# Reviewing a minibinder against an HscB homolog

The target is a homolog of the co-chaperone HscB from Alteromonadaceae, possibly one domain of the protein. The site is a mostly helical surface with both nonpolar and charged side chains, facing two helices of a 68-residue minibinder.

Target: MNYFELFNINPEFSLDLDLLANTYQRLQQLTHPDKFATASDRDKLLSVQKNAQVNDAYQVLKSPISRAEYMLGLRGLELRHEQQTLQDTQFLMQQMEWREQLEDIDGSANAEDQLAELDDEIAQLIRTQVASLAEQLAINNEQANLACADLIRKLKFMYKLRQEIARKDEQLNDF

Starting binder: DDEEEIEELEDLRMYLVIMYMFYEAILDDLADEGDSEEGREIRRIIEEILDILFRLYRAVERALRALQ

Structure prediction before any mutation:
Amino acid sequence: MNYFELFNINPEFSLDLDLLANTYQRLQQLTHPDKFATASDRDKLLSVQKNAQVNDAYQVLKSPISRAEYMLGLRGLELRHEQQTLQDTQFLMQQMEWREQLEDIDGSANAEDQLAELDDEIAQLIRTQVASLAEQLAINNEQANLACADLIRKLKFMYKLRQEIARKDEQLNDF
Amino acid sequence: DDEEEIEELEDLRMYLVIMYMFYEAILDDLADEGDSEEGREIRRIIEEILDILFRLYRAVERALRALQ
């Protein structure tokens, strides 16, 4: 039983996140160990295992990157941190330009505004790449799935950069 | 001549970018693994490599701007 079947939803990249969260809450209530406090030791163990399975499924399905990775895994493709994205020189140069901008912001009088502008620029590209990921996942053939793997690797770089921006923005606000 | 030097610096820049992104991906994978002392030392060394690669990238960028 895969995670989509556990949540009784279609195995599609585009999900209703409110429905997902509501289903998660219901499954948590049904499997919570407190409901099995007077049950046999075997039934208590099964409830804990099921509850953990529900938690794992929610964490994977909640995030676009892990959801897409999971979908590719169901199709027999496991992502590796190998160098396929390293062939896209335009993307790599963009990544370095953003990191250069981020370092230059540290000394700026307008650092908070510049961080927000940089984050917005990255967020716009993320939205475009996520839309492309959704399209390629829907095709479900070998070439489209390999393109999904490339998109996921690129998204991981961009999300990491957004985490760095958030960390720097938090440091500015500790005054 | 300046044209040949620019081409050599652009090649070096691209090499540094590729190496930087390669090590950053490795660092992400290692951050998901265990908490051993050896694992922490390896991650620290890769972080130092990333810092050196980035500083060298910035120096190459400055040299290119000076020639153009």

All structures and outcomes here are predicted, and none is measured. Each step mutates the reference, the best binder so far, and is compared with it.

## Step 1

Scoring of I18L/Y20D/L27F places its predicted binding far below the reference. No reliable bound arrangement emerges. In the binder's first helix, Ile18 and Leu27 only graze the target, while Tyr20 rests against target Met96 and Arg99. Replacing that ring with a short, charged aspartate is a plausible cause, but it is not isolated.

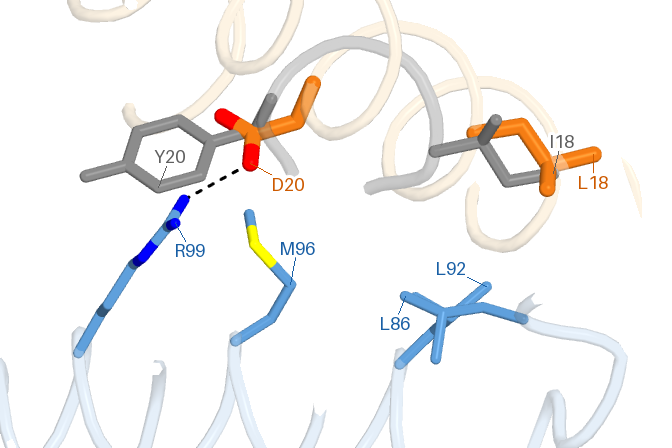
Y20D and I18L near target Leu86, Leu92, Met96 and Arg99, with old side chains gray, new ones orange and target residues blue. Only one of the repeated predictions is pictured each time, with dashes for its possible hydrogen bonds; the discussion ignores those that don't recur across predictions.

## Step 2

The V17L/I18L/E61R variant is expected to bind far less avidly than the reference. Leu17 keeps valine's contacts with target Leu92, Met93 and Met96, and Leu18 reaches target Leu86. On the second helix, Arg61 turns a like-charge approach to target Glu100 into a salt bridge. However, binder Arg13 and Met14 lose target Met93, and binder Arg58 loses target Glu103, suggesting a disturbed fit.

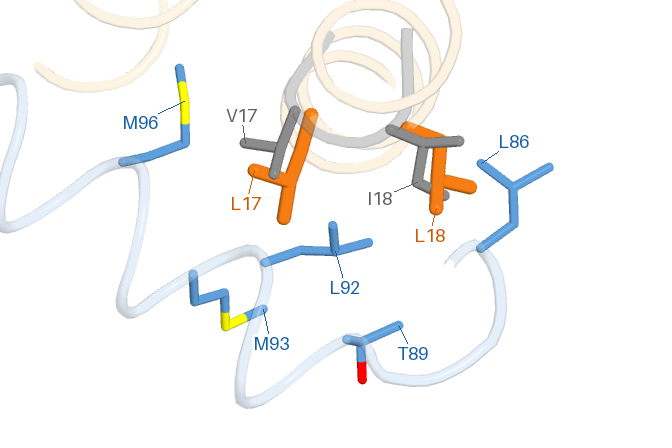
V17L and I18L near target Leu86, Leu92, Met93 and Met96.

## Step 3

Next to the reference, Y20F/E24L/Y57W is predicted to bind better, and it becomes the new reference. Phe20 keeps target Met96 and Arg99. Leu24 gives up salt bridges to target Arg99 and Lys160 but still lies against Phe157 and Lys160. Trp57 extends from target Met96 to Glu100, and binder Glu61 no longer crowds that acid. A more nonpolar face may suit this patch, since even lysine and arginine offer hydrocarbon stems.

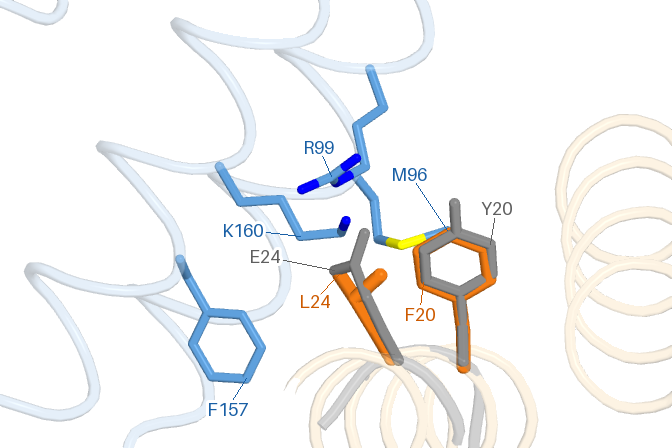
E24L and Y20F with target Met96, Arg99, Phe157 and Lys160.

## Step 4

R13H/L24M/R58E leaves the binder's modelled hold much looser. His13 keeps target Met93, but Met24 only brushes target Arg99 and Phe157, and binder Phe22 and Ala25 lose their contacts. Arg58 bridges to target Glu100, Glu103 and Asp104, whereas Glu58 puts negative charge beside both glutamates. Repulsion probably contributes, despite a new bridge from binder Arg55 to target Glu103.

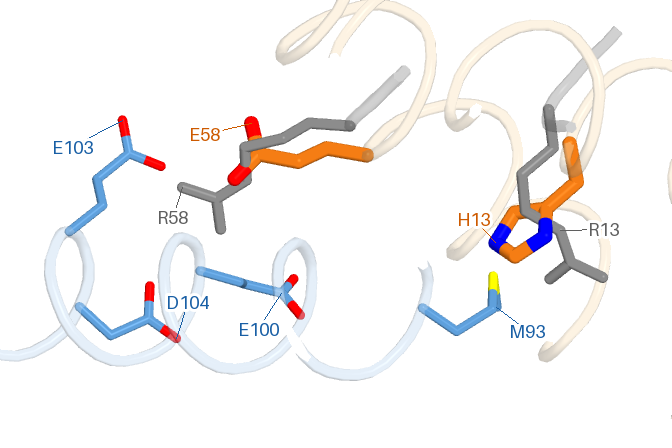
R58E and R13H with target Met93, Glu100, Glu103 and Asp104.

## Step 5

Scoring of V17F/D28L puts predicted binding level with the reference, which stays. Phe17 adds target Met93 to Leu92 and Met96. Asp28 hardly meets target Lys160 here, while Leu28 lies across Lys156, Phe157 and Lys160. These gains may be offset as binder Arg13 and Met14 lose their contacts, echoing the other enlargement at position 17.

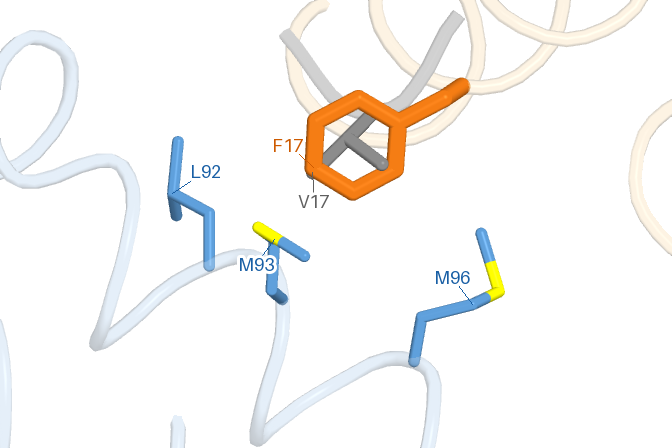
V17F with target Leu92, Met93 and Met96.

## Step 6

The M21H/F22Y/A31E variant is predicted to bind more avidly and becomes the reference. His21 keeps target Leu92 and Phe157 and trades Gln95 for Met96. Tyr22, like phenylalanine, meets Leu86 in a target loop. Ala31 has no lasting partner, whereas Glu31 forms a salt bridge with target Lys160. That pairing could help, although the three mutations share the credit.

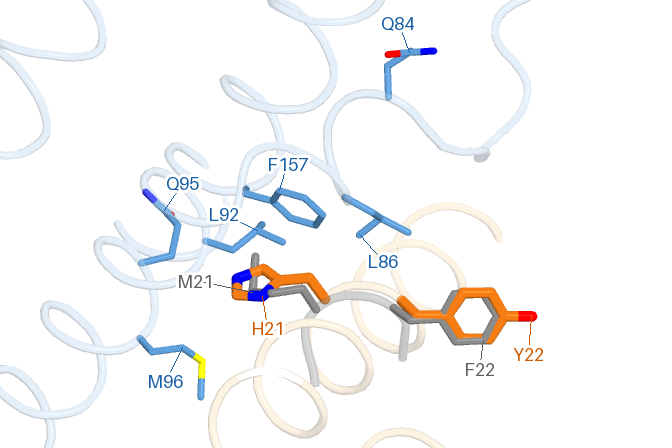
M21H and F22Y near target Leu86, Leu92, Gln95, Met96 and Phe157.

## Step 7

Against the reference, D28I/D32E is predicted to bind better and is carried forward. Asp28, which bridges to target Lys160 in this reference, gives way to an isoleucine covering Lys156, Phe157 and Lys160. The longer Glu32 gains a salt bridge with target Lys156, though it also nears Glu69, and binder Arg58 loses target Glu103. Nonpolar contact with acids alongside appears to suit these lysines.

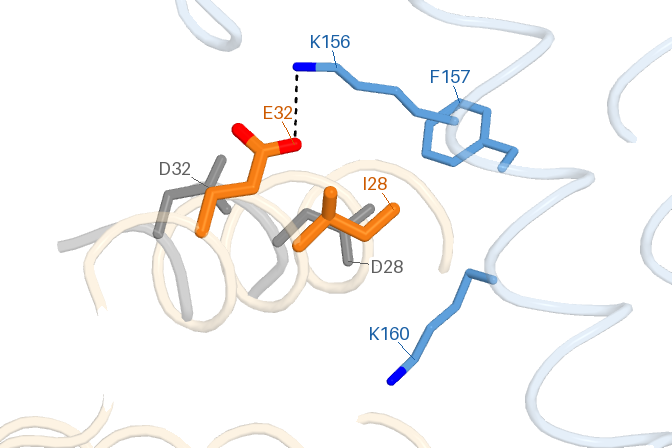
D28I and D32E with target Lys156, Phe157 and Lys160.

## Step 8

M14S/Y22I leaves the computed hold about as it was, so neither mutation is kept. Small, polar Ser14 loses methionine's contacts with target Thr89 and Met93, while Ile22 preserves the one with Leu86. Binder Arg58 regains target Glu103. Met14 may therefore contribute little, unless that bridge compensates.

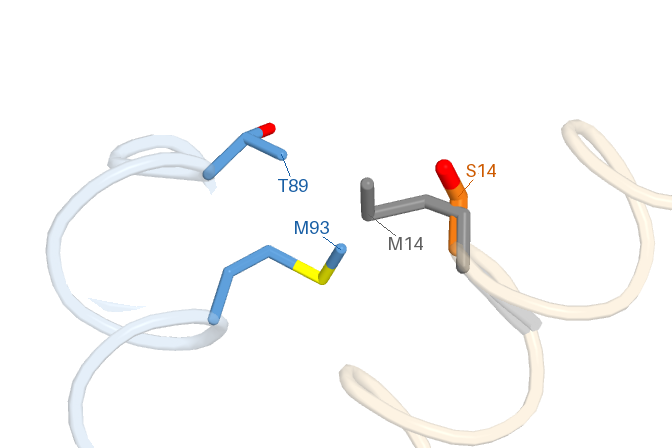
M14S with target Thr89 and Met93.

## Step 9

Scoring of R13E/M14F/I18M predicts binding on a par with the reference, which stands. Glu13 still touches target Met93 despite its reversed charge, suggesting that the side chain's stem makes this contact. Phe14 keeps target Thr89 but loses Met93, and Met18 reaches Leu92, where isoleucine only skims Leu86.

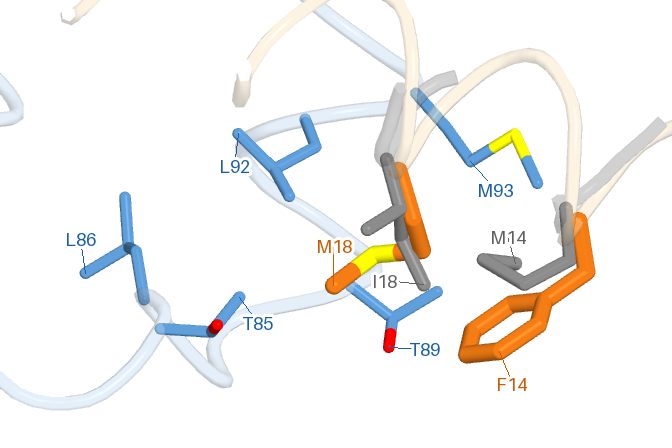
M14F and I18M near target Leu86, Thr89, Leu92 and Met93.

## Step 10

The R13Q/I18T/D29S variant is expected to bind about as well as the reference and is not adopted. Gln13 retains target Met93, and Thr18 remains peripheral, near target Thr85. Ser29 loses aspartate's hydrogen bond to target His81, so that bond seems dispensable in this setting.

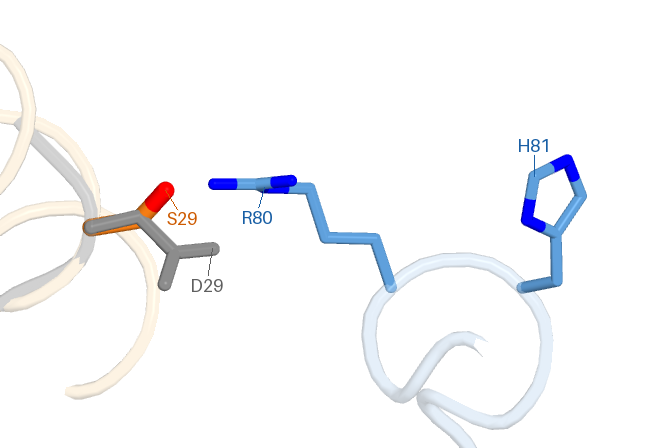
D29S with target Arg80 and His81.

## Step 11

Next to the reference, H21F/W57Y is predicted to bind equally well, and the reference remains. Phe21 keeps histidine's contacts with target Leu92, Met96 and Phe157 and adds Gln95. Tyr57 covers target Met96 and Glu100 as tryptophan does. Both positions appear to accept more than one kind of ring.

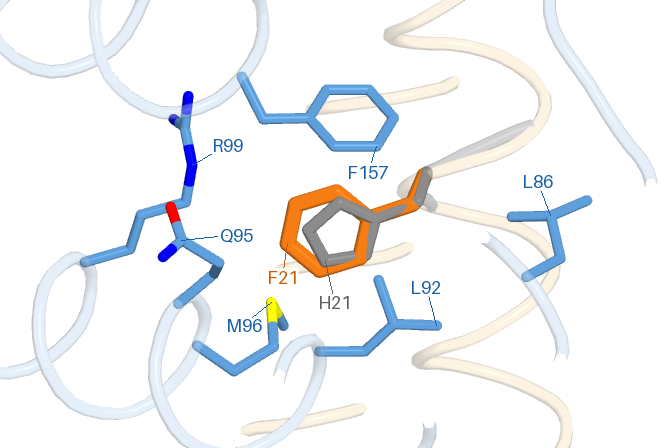
H21F with target Leu92, Gln95, Met96 and Phe157.

## Step 12

I18V/F20M/A25T leaves the modelled hold looser than that of the reference. Val18 makes firmer contact with target Leu86, but Met20 keeps only Met96 and loses Arg99. The bulkier, polar Thr25 meets target His81, whereas alanine sits against Phe157. Losing the flat ring at 20 or the small side chain's fit at 25 could account for the decline.

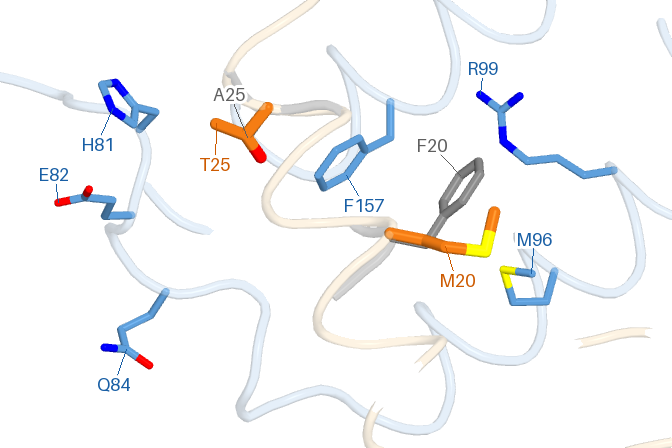
A25T and F20M near target His81, Met96, Arg99 and Phe157.

## Step 13

Scoring of H21I/I28F/D29S places predicted binding below the reference. Ile21 loses target Met96, Phe28 loses Lys156, and Ser29 loses His81. Binder Leu24 and Ala25 also part from target Lys160 and Phe157, respectively. Since D29S is tolerated in step 10, the altered shapes at 21 and 28 are the likelier causes.

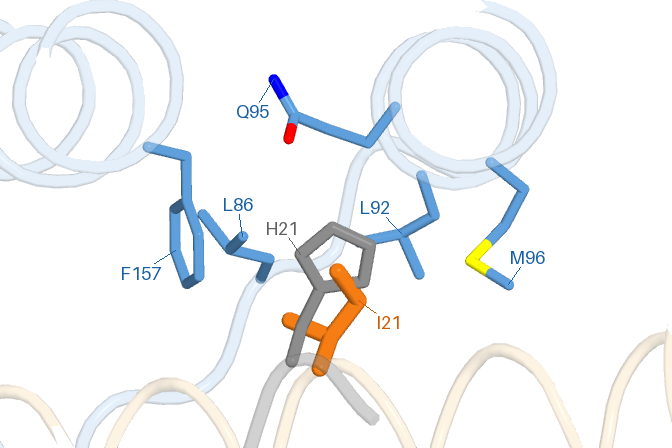
H21I with target Leu92, Gln95, Met96 and Phe157.

## Step 14

The Y22F/D29E/R55F variant is expected to bind much as the reference does and is not kept. Phe22 drifts from target Leu86 to skim Glu82, while Glu29 preserves the hydrogen bond to His81. Neither arginine nor phenylalanine at 55 engages the target steadily, which fits the unchanged outcome.

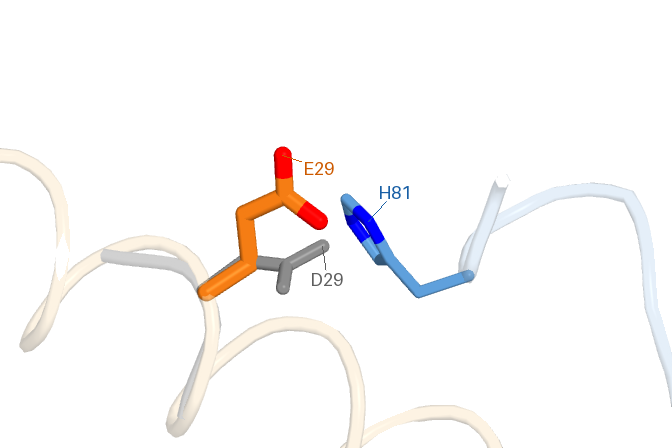
D29E with target His81.

## Step 15

Compared with the reference, Y22F/E31Y is predicted to bind about equally well, so the reference stays. Phe22 only brushes target Gln83 and Leu86, and uncharged Tyr31 replaces the salt bridge to Lys160 with a glancing contact. That bridge thus seems inessential in this background, whatever its part in step 6.

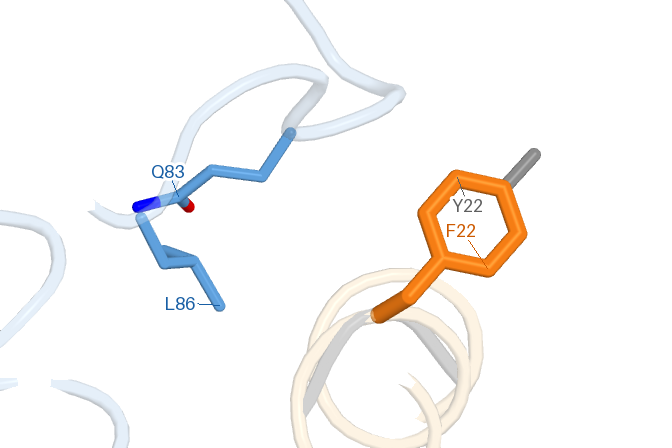
Y22F with target Gln83 and Leu86.

## The resulting design

The best design is the reference from step 7, carrying Y20F/M21H/F22Y/E24L/D28I/A31E/D32E/Y57W. It has a confidently modelled interface and is predicted to bind far better than the start.

Final binder: DDEEEIEELEDLRMYLVIMFHYYLAILIDLEEEGDSEEGREIRRIIEEILDILFRLWRAVERALRALQ

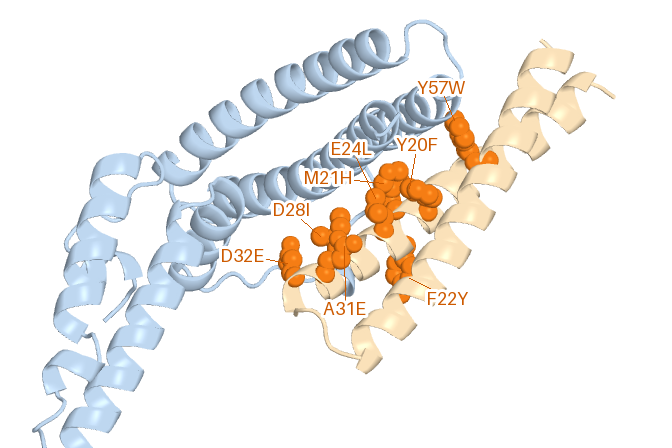
The whole final complex, with the target pale blue, the binder pale orange and side chains that differ from the start as orange spheres.

## What the target wants

The predictions favor a largely nonpolar first helix over target Leu92, Met96, Phe157 and the stems of the nearby basic residues. On the binder, that means valine at 17, rings at 20 and 21, leucine at 24, alanine at 25 and isoleucine at 28. On the second helix, Phe54 and an aromatic residue at 57 extend the interface toward target Glu100.

Complementary charges flank this core. Binder Arg58 and Arg65 face the acidic patch around target Glu100, while Glu31 and Glu32 pair with target Lys160 and Lys156, though Glu31 appears replaceable. Binder positions 13, 14, 22, 29 and 55 tolerate variation, and bulk at 17 brings no predicted gain.

The predictions most strongly disfavor variants with an acid at 20 or 58, or with leucine at 18. They also disfavor those with methionine at 20 and threonine at 25, or isoleucine at 21 and phenylalanine at 28. Each warning comes from combined mutations, so the individual effects remain inferences.